# Nanobody variants against a helix-turn-helix protein

The target is a metagenomic DNA-binding protein containing a helix-turn-helix domain.

Target sequence: MTDEVKITRQRGGNHHPLSVRLFILEHLESVGEDYIASMHRAFKDALDRVALEKGRRRRYHKPRYHSFEVKVNMLAREGLVEFTGREEESDRHQFDNWPVKPLRRYYRLK

Starting nanobody, numbered sequentially: QVQLVETGGGLVQPGGSLRLSCTASGFSFANKLVTWYRQAPGKQRELVAVIYKIPSRANYTDSVRGRFTISRDNTKNMVYLQMNSLKPEDTAVYYCNVGLLNSWGQGTQVTVSS

A model of the two together, with the target as the first chain:
Amino acid sequence: MTDEVKITRQRGGNHHPLSVRLFILEHLESVGEDYIASMHRAFKDALDRVALEKGRRRRYHKPRYHSFEVKVNMLAREGLVEFTGREEESDRHQFDNWPVKPLRRYYRLK
Amino acid sequence: QVQLVETGGGLVQPGGSLRLSCTASGFSFANKLVTWYRQAPGKQRELVAVIYKIPSRANYTDSVRGRFTISRDNTKNMVYLQMNSLKPEDTAVYYCNVGLLNSWGQGTQVTVSS
């Protein structure tokens, strides 16, 4: 029996090769602080790079923004990341005709 | 291909201690983020502890903070989880993981029971 069989048993619901939570932790270690939409874009780019490195013709499915946001919030609740107190106005409104642009909230490793 | 081997699990009474070890083949733990997860029966795998790349910085989820200590020995290519003041709620299979990839070993069973 090979260790490969043992490793593959991790399948329960993860359909792509990168852990979102581990990515967030490593990303914040590297850049210091970032906001959720920026981290989400970086994760999607990392998935595309992995697909290219593995020679895949198709891209991996990407998590939706909300699914990614949940992971940031879980890490914050668990005491691993924190809101820095830095906010900045987003470049776009959440909905057409919304009078206030959403705020970018920056997180860092705690 | 990365292969991870966890050892050191066992049966222990509440309040007891265990030290888990993690080794990897096919690469070095140096300059890698390394984590410990655990999974109790019928529950999702949860993060427990992380040791970061630079410079051996570590952190813990609140459920284990103050009781568990993650450490790294790069000369032996080993990562450890020292578990003190164990509770029945800590009963689970424990897994180490390295880097960003979703690759898992067999894990090691920890059972905390009177």

All structures and binding effects here are computed, not measured.

## N97D

Binder N97, in CDR3, only grazes target L22. If built, would the N97D variant be expected to outbind the starting design, our first incumbent?

Result: Probably not; they would be even, so the incumbent stays. D97 meets target L22, but binder Y37 and L100 lose it, perhaps cancelling any gain.

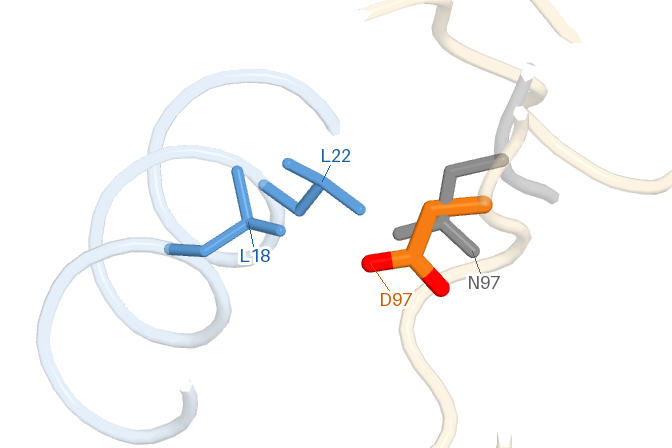
N97D beside target L18 and L22, with the old side chain gray, the new orange and target residues blue. Throughout, dashed lines are the polar contacts of just the one model drawn; the text goes by what most predictions agree on, which may be fewer bonds.

## K53Y/L100Y

Binder K53 (CDR2) forms a salt bridge with target E26, while L100 (CDR3) touches target L22, F23 and E26. Does K53Y/L100Y improve recognition?

Result: No, predicted recognition worsens. Y100 adds target L18, but Y53 offers E26 only a hydrogen bond. Losing the charge pair may contribute.

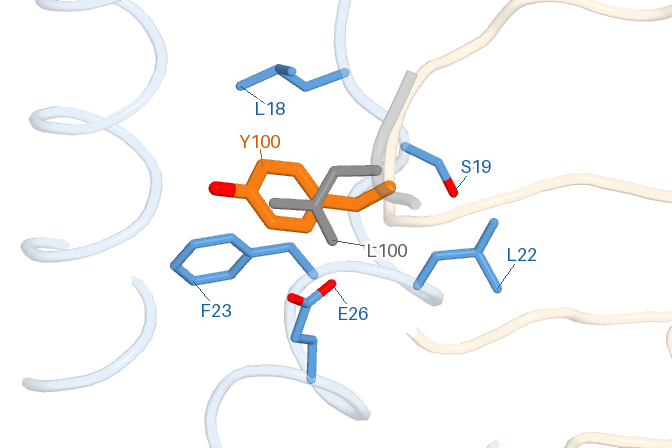
L100Y with target L18, S19, L22, F23 and E26.

## K53Y/L100E

From those same contacts, would K53Y/L100E be expected to bind better or worse than the incumbent?

Result: Far worse, by prediction, with no reliable binding arrangement. Only position 100 differs from the previous variant, suggesting that glutamate suits the greasy patch beside acidic target E26 poorly.

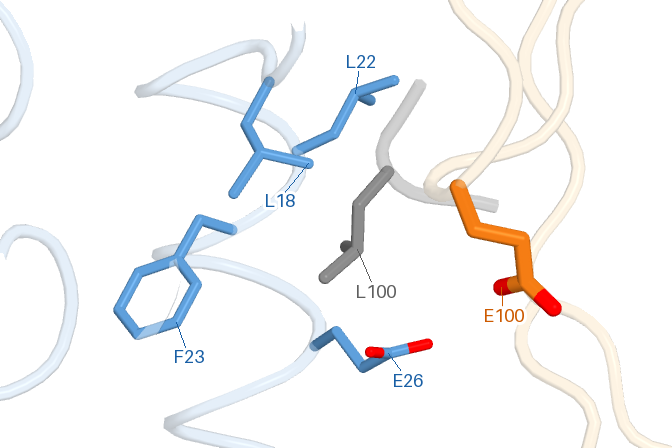
L100E, overlaid on the incumbent's pose, with target L18, L22, F23 and E26.

## Y52T/G99L

Binder Y52 (CDR2) rests against target L25, E29 and L109; G99 (CDR3) skims target L22. Does Y52T/G99L make the binder stickier?

Result: No, it is modelled as far less sticky. L99 reaches target L22, F23 and E26, but T52 keeps only E29. Lost ring coverage or crowding at 99 could be responsible.

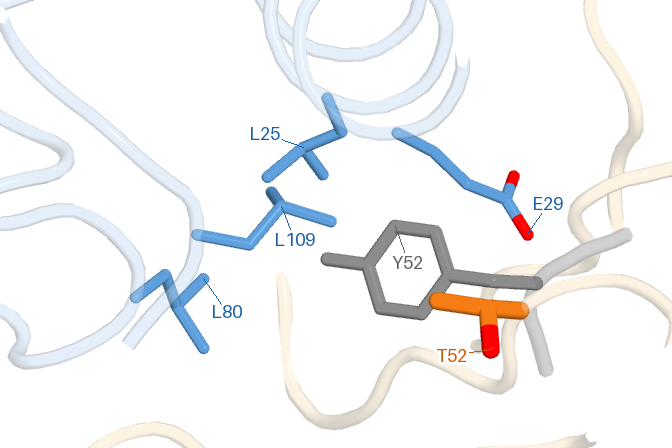
Y52T with target L25, E29, L80 and L109.

## L33M

Binder L33, in CDR1, lies against target L25 and E26. Would an L33M variant be expected to beat the incumbent?

Result: Most likely, yes, and it becomes the incumbent. The binder resettles, with M33 reaching target L22 as well. Flexible, unbranched methionine probably fits this helix face more closely.

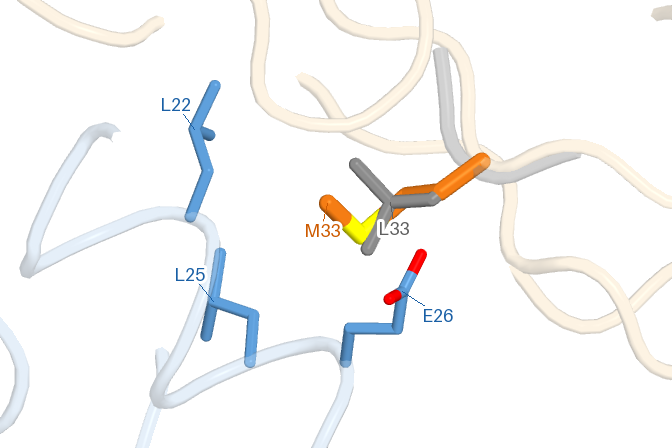
L33M with target L22, L25 and E26.

## T35V/N59F

Binder T35 (CDR1) touches target L22; N59 (CDR2) touches target L80 and hydrogen-bonds to the K110 backbone. Does T35V/N59F confer better recognition?

Result: No, predicted recognition falls sharply, and no dependable complex emerges. Phenylalanine cannot make asparagine's side-chain hydrogen bond, though either change could be responsible.

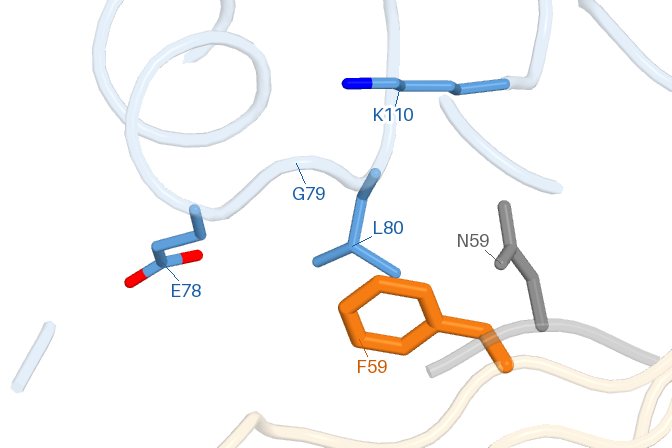
N59F with target E78, G79, L80 and K110.

## Y52F/I54K

Binder Y52 covers target L25, E29 and L109, while nearby I54 makes a backbone hydrogen bond to E29. Is Y52F/I54K predicted to bind better or worse?

Result: Better, the prediction says, and both changes carry forward. F52 adds target E26, K54 hardly reaches E29, and binder D62 gains a salt bridge to target K110. The tyrosine hydroxyl seems dispensable, but neither change can be credited alone.

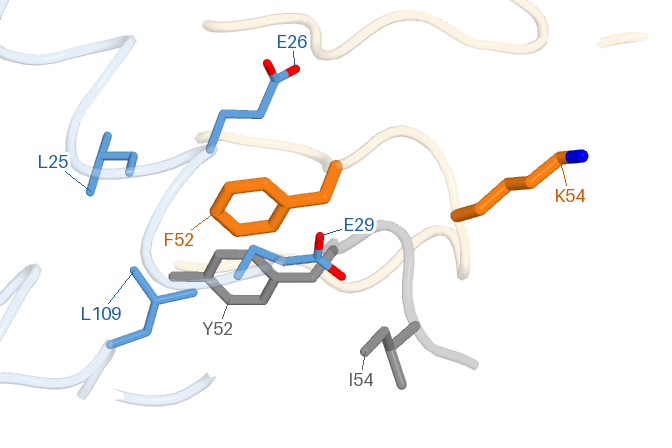
Y52F/I54K with target L25, E26, E29 and L109.

## F52N/N97K

Binder F52 now spans target L25, E26, E29 and L109; N97 remains at the fringe of target L22. Is F52N/N97K stickier?

Result: No, it is expected to be much less sticky. K97 meets target L22, but N52 retains only E29. A small polar residue probably cannot cover the leucines as the ring does.

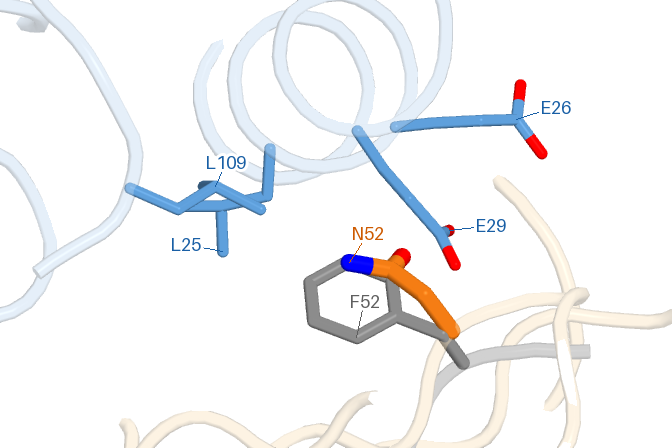
F52N with target L25, E26, E29 and L109.

## F52K/G99Y

Binder F52 has those four partners, and G99 just brushes target L22. Would F52K/G99Y be predicted to outdo the incumbent?

Result: Probably not; it would fall far short. No trustworthy pose is found, so lysine near leucines and bulk replacing glycine are only possible explanations.

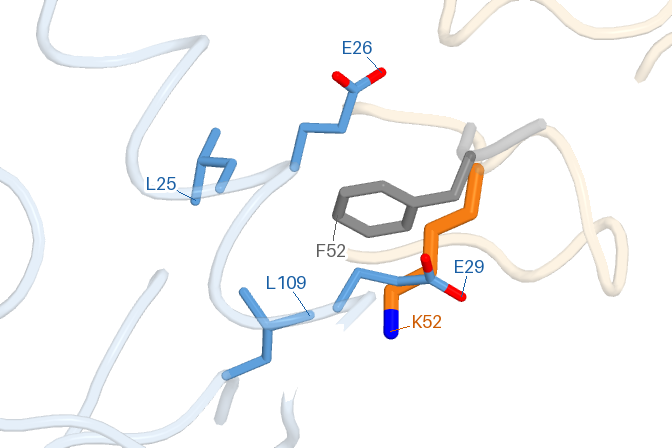
F52K, overlaid on the incumbent's pose, with target L25, E26, E29 and L109.

## F27V/N59Y

Binder F27 (CDR1) touches target V5, and N59 hydrogen-bonds to the backbones of target L80 and K110. Does F27V/N59Y improve recognition?

Result: No, computed recognition worsens greatly. V27 has no lasting contact, and Y59 leans on target L109 and K110 without those bonds. Both variants with a ring at 59 fare badly, hinting that a compact polar group matters.

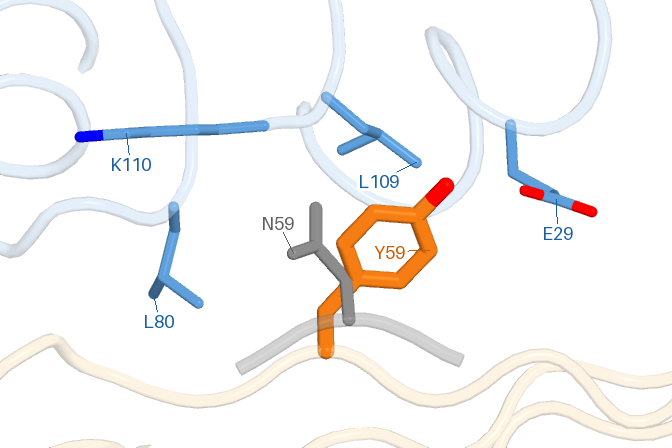
N59Y with target E29, L80, L109 and K110.

## L100P/N102I

Binder L100 contacts target L18, L22, F23 and E26, with a backbone bond to S19; N102 (CDR3) grazes target P17. Would L100P/N102I be expected to bind better or worse?

Result: Neither; it is predicted to be about the same, so the incumbent stays. P100 loses target E26, while I102 settles along P17, L18 and S19. The salt bridge to target K110 disappears, and gains and losses may balance.

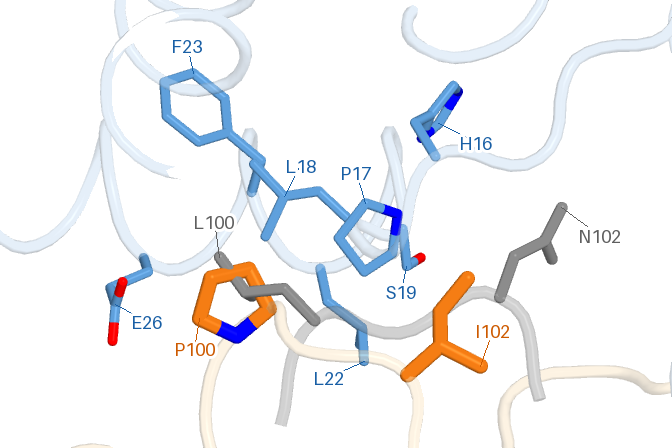
L100P/N102I with target H16, P17, L18, S19, L22, F23 and E26.

## F52I/L100I

Binder F52 covers target L25 and its neighbours, while L100 sits against target L22 and F23. Does F52I/L100I add stickiness?

Result: No, modelled stickiness drops steeply. I100 preserves leucine's contacts, whereas I52 loses target L25 and E26, making position 52 the likelier cause.

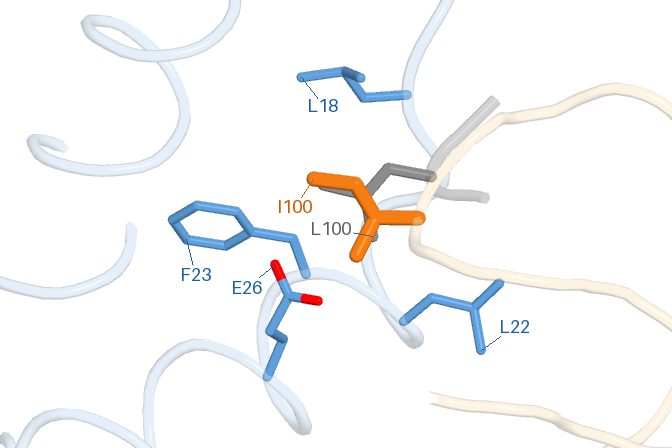
L100I with target L18, L22, F23 and E26.

## M33F

In the incumbent, binder M33 touches target L22 and E26. Would an M33F variant be predicted to bind more strongly?

Result: Probably not; it is expected to fall short. F33 keeps only target L22, which binder T35 and Y37 both lose. The rigid ring may displace its neighbours from the helix.

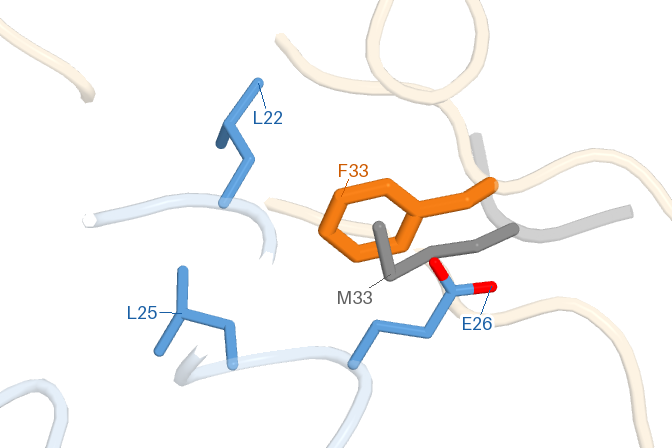
M33F with target L22, L25 and E26.

## V50F/S103M

Binder V50 (CDR2) and S103 (CDR3) make only glancing contact with target L25 and I7, respectively. Does V50F/S103M improve recognition?

Result: No, predicted recognition is far poorer. F50 reaches target L25 and L80, and M103 skims K6 and T8. Binder M33 loses target L22 and E26, so the added bulk may disturb the existing fit.

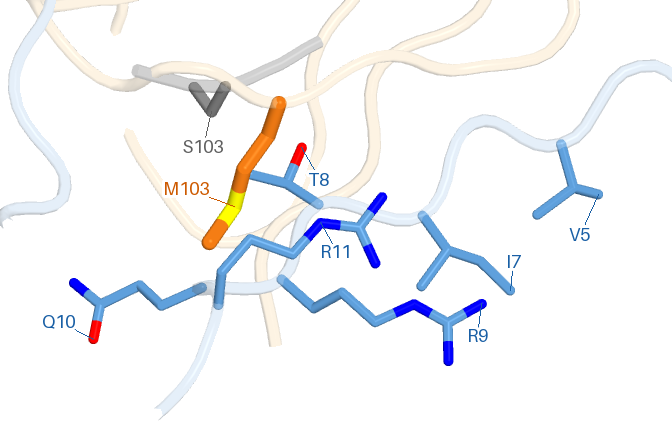
S103M with target V5, I7, T8, R9, Q10 and R11.

## F52L

The ring of binder F52 lies across target L25, E26, E29 and L109. Would F52L be expected to bind better or worse?

Result: Far worse, by prediction. L52 retains only target E29. This lone change suggests that being hydrophobic is not enough: the site seems to need an aromatic ring's breadth.

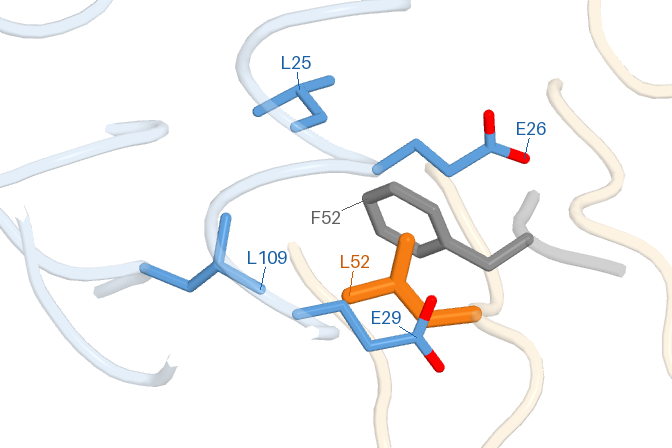
F52L with target L25, E26, E29 and L109.

## F52I/L100V

Binder F52 bridges target L25 and L109, and L100 covers target L18, L22, F23 and E26. Is F52I/L100V stickier?

Result: No, it is computed to be far less sticky, with no convincing pose. Ring loss at 52 is again a plausible cause, although valine's effect cannot be separated here.

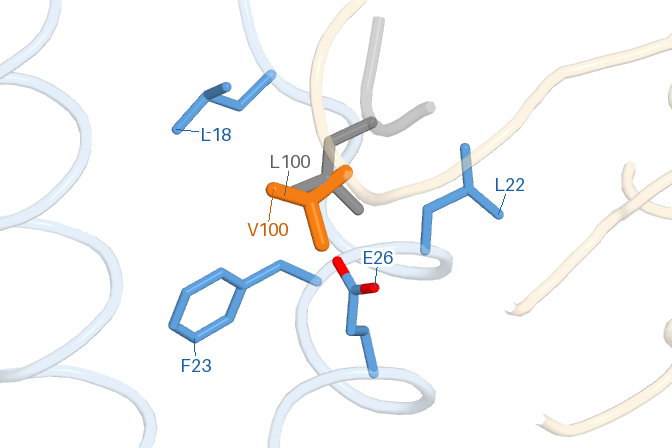
L100V with target L18, L22, F23 and E26.

## F29V/L100V

Binder F29 (CDR1) has no persistent target contact; L100 occupies the patch around target L22 and F23. Would F29V/L100V be expected to beat the incumbent?

Result: Most likely, yes, and both changes are kept. V29 stays out of contact, while V100 loses target L18 but holds the rest. Binder M33 regains target L25 and K53 regains E26, although the K110 salt bridge goes. The smaller valine may let the binder resettle, but the contacts do not reveal which change helps.

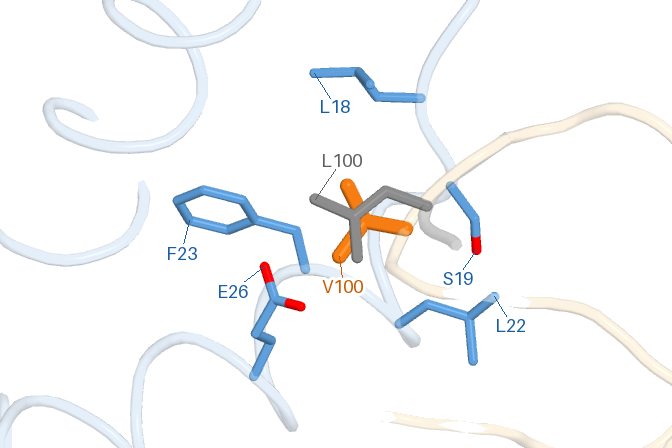
L100V with target L18, S19, L22, F23 and E26.

## The final design

The best design overall carries F29V/L33M/Y52F/I54K/L100V. It is predicted to bind far better than the start, with a confidently modelled interface.

Final sequence: QVQLVETGGGLVQPGGSLRLSCTASGFSVANKMVTWYRQAPGKQRELVAVIFKKPSRANYTDSVRGRFTISRDNTKNMVYLQMNSLKPEDTAVYYCNVGVLNSWGQGTQVTVSS

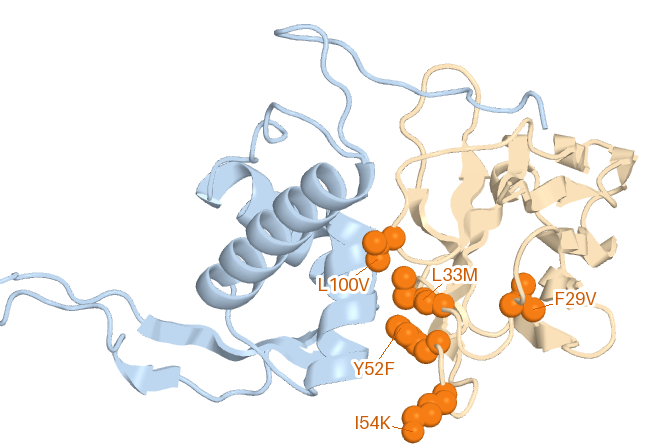
The final complex, with the target pale blue, the binder pale orange and changed side chains as orange spheres.

## What this target wants

The predictions favor covering the target helix face formed by L22, F23, L25, E26 and E29. Binder position 52 wants an aromatic ring bridging target L25 and L109. Position 33 does best with methionine, and position 100 suits a modest hydrophobic residue such as valine or leucine, with its backbone bonded to target S19.

Around that core, the predictions favor keeping binder K53 beside acidic target E26 and E29, and N59 bonded to the target K110 backbone. Binder N102 and framework residues T61, D62 and R65 hold the flanking target loops and helix end.

Avoid removing the ring at 52, adding one at 33 or placing glutamate at 100. Bulky residues at 50, 59 and 99, and tyrosine at 53, are also suspect, though they appear only in paired changes.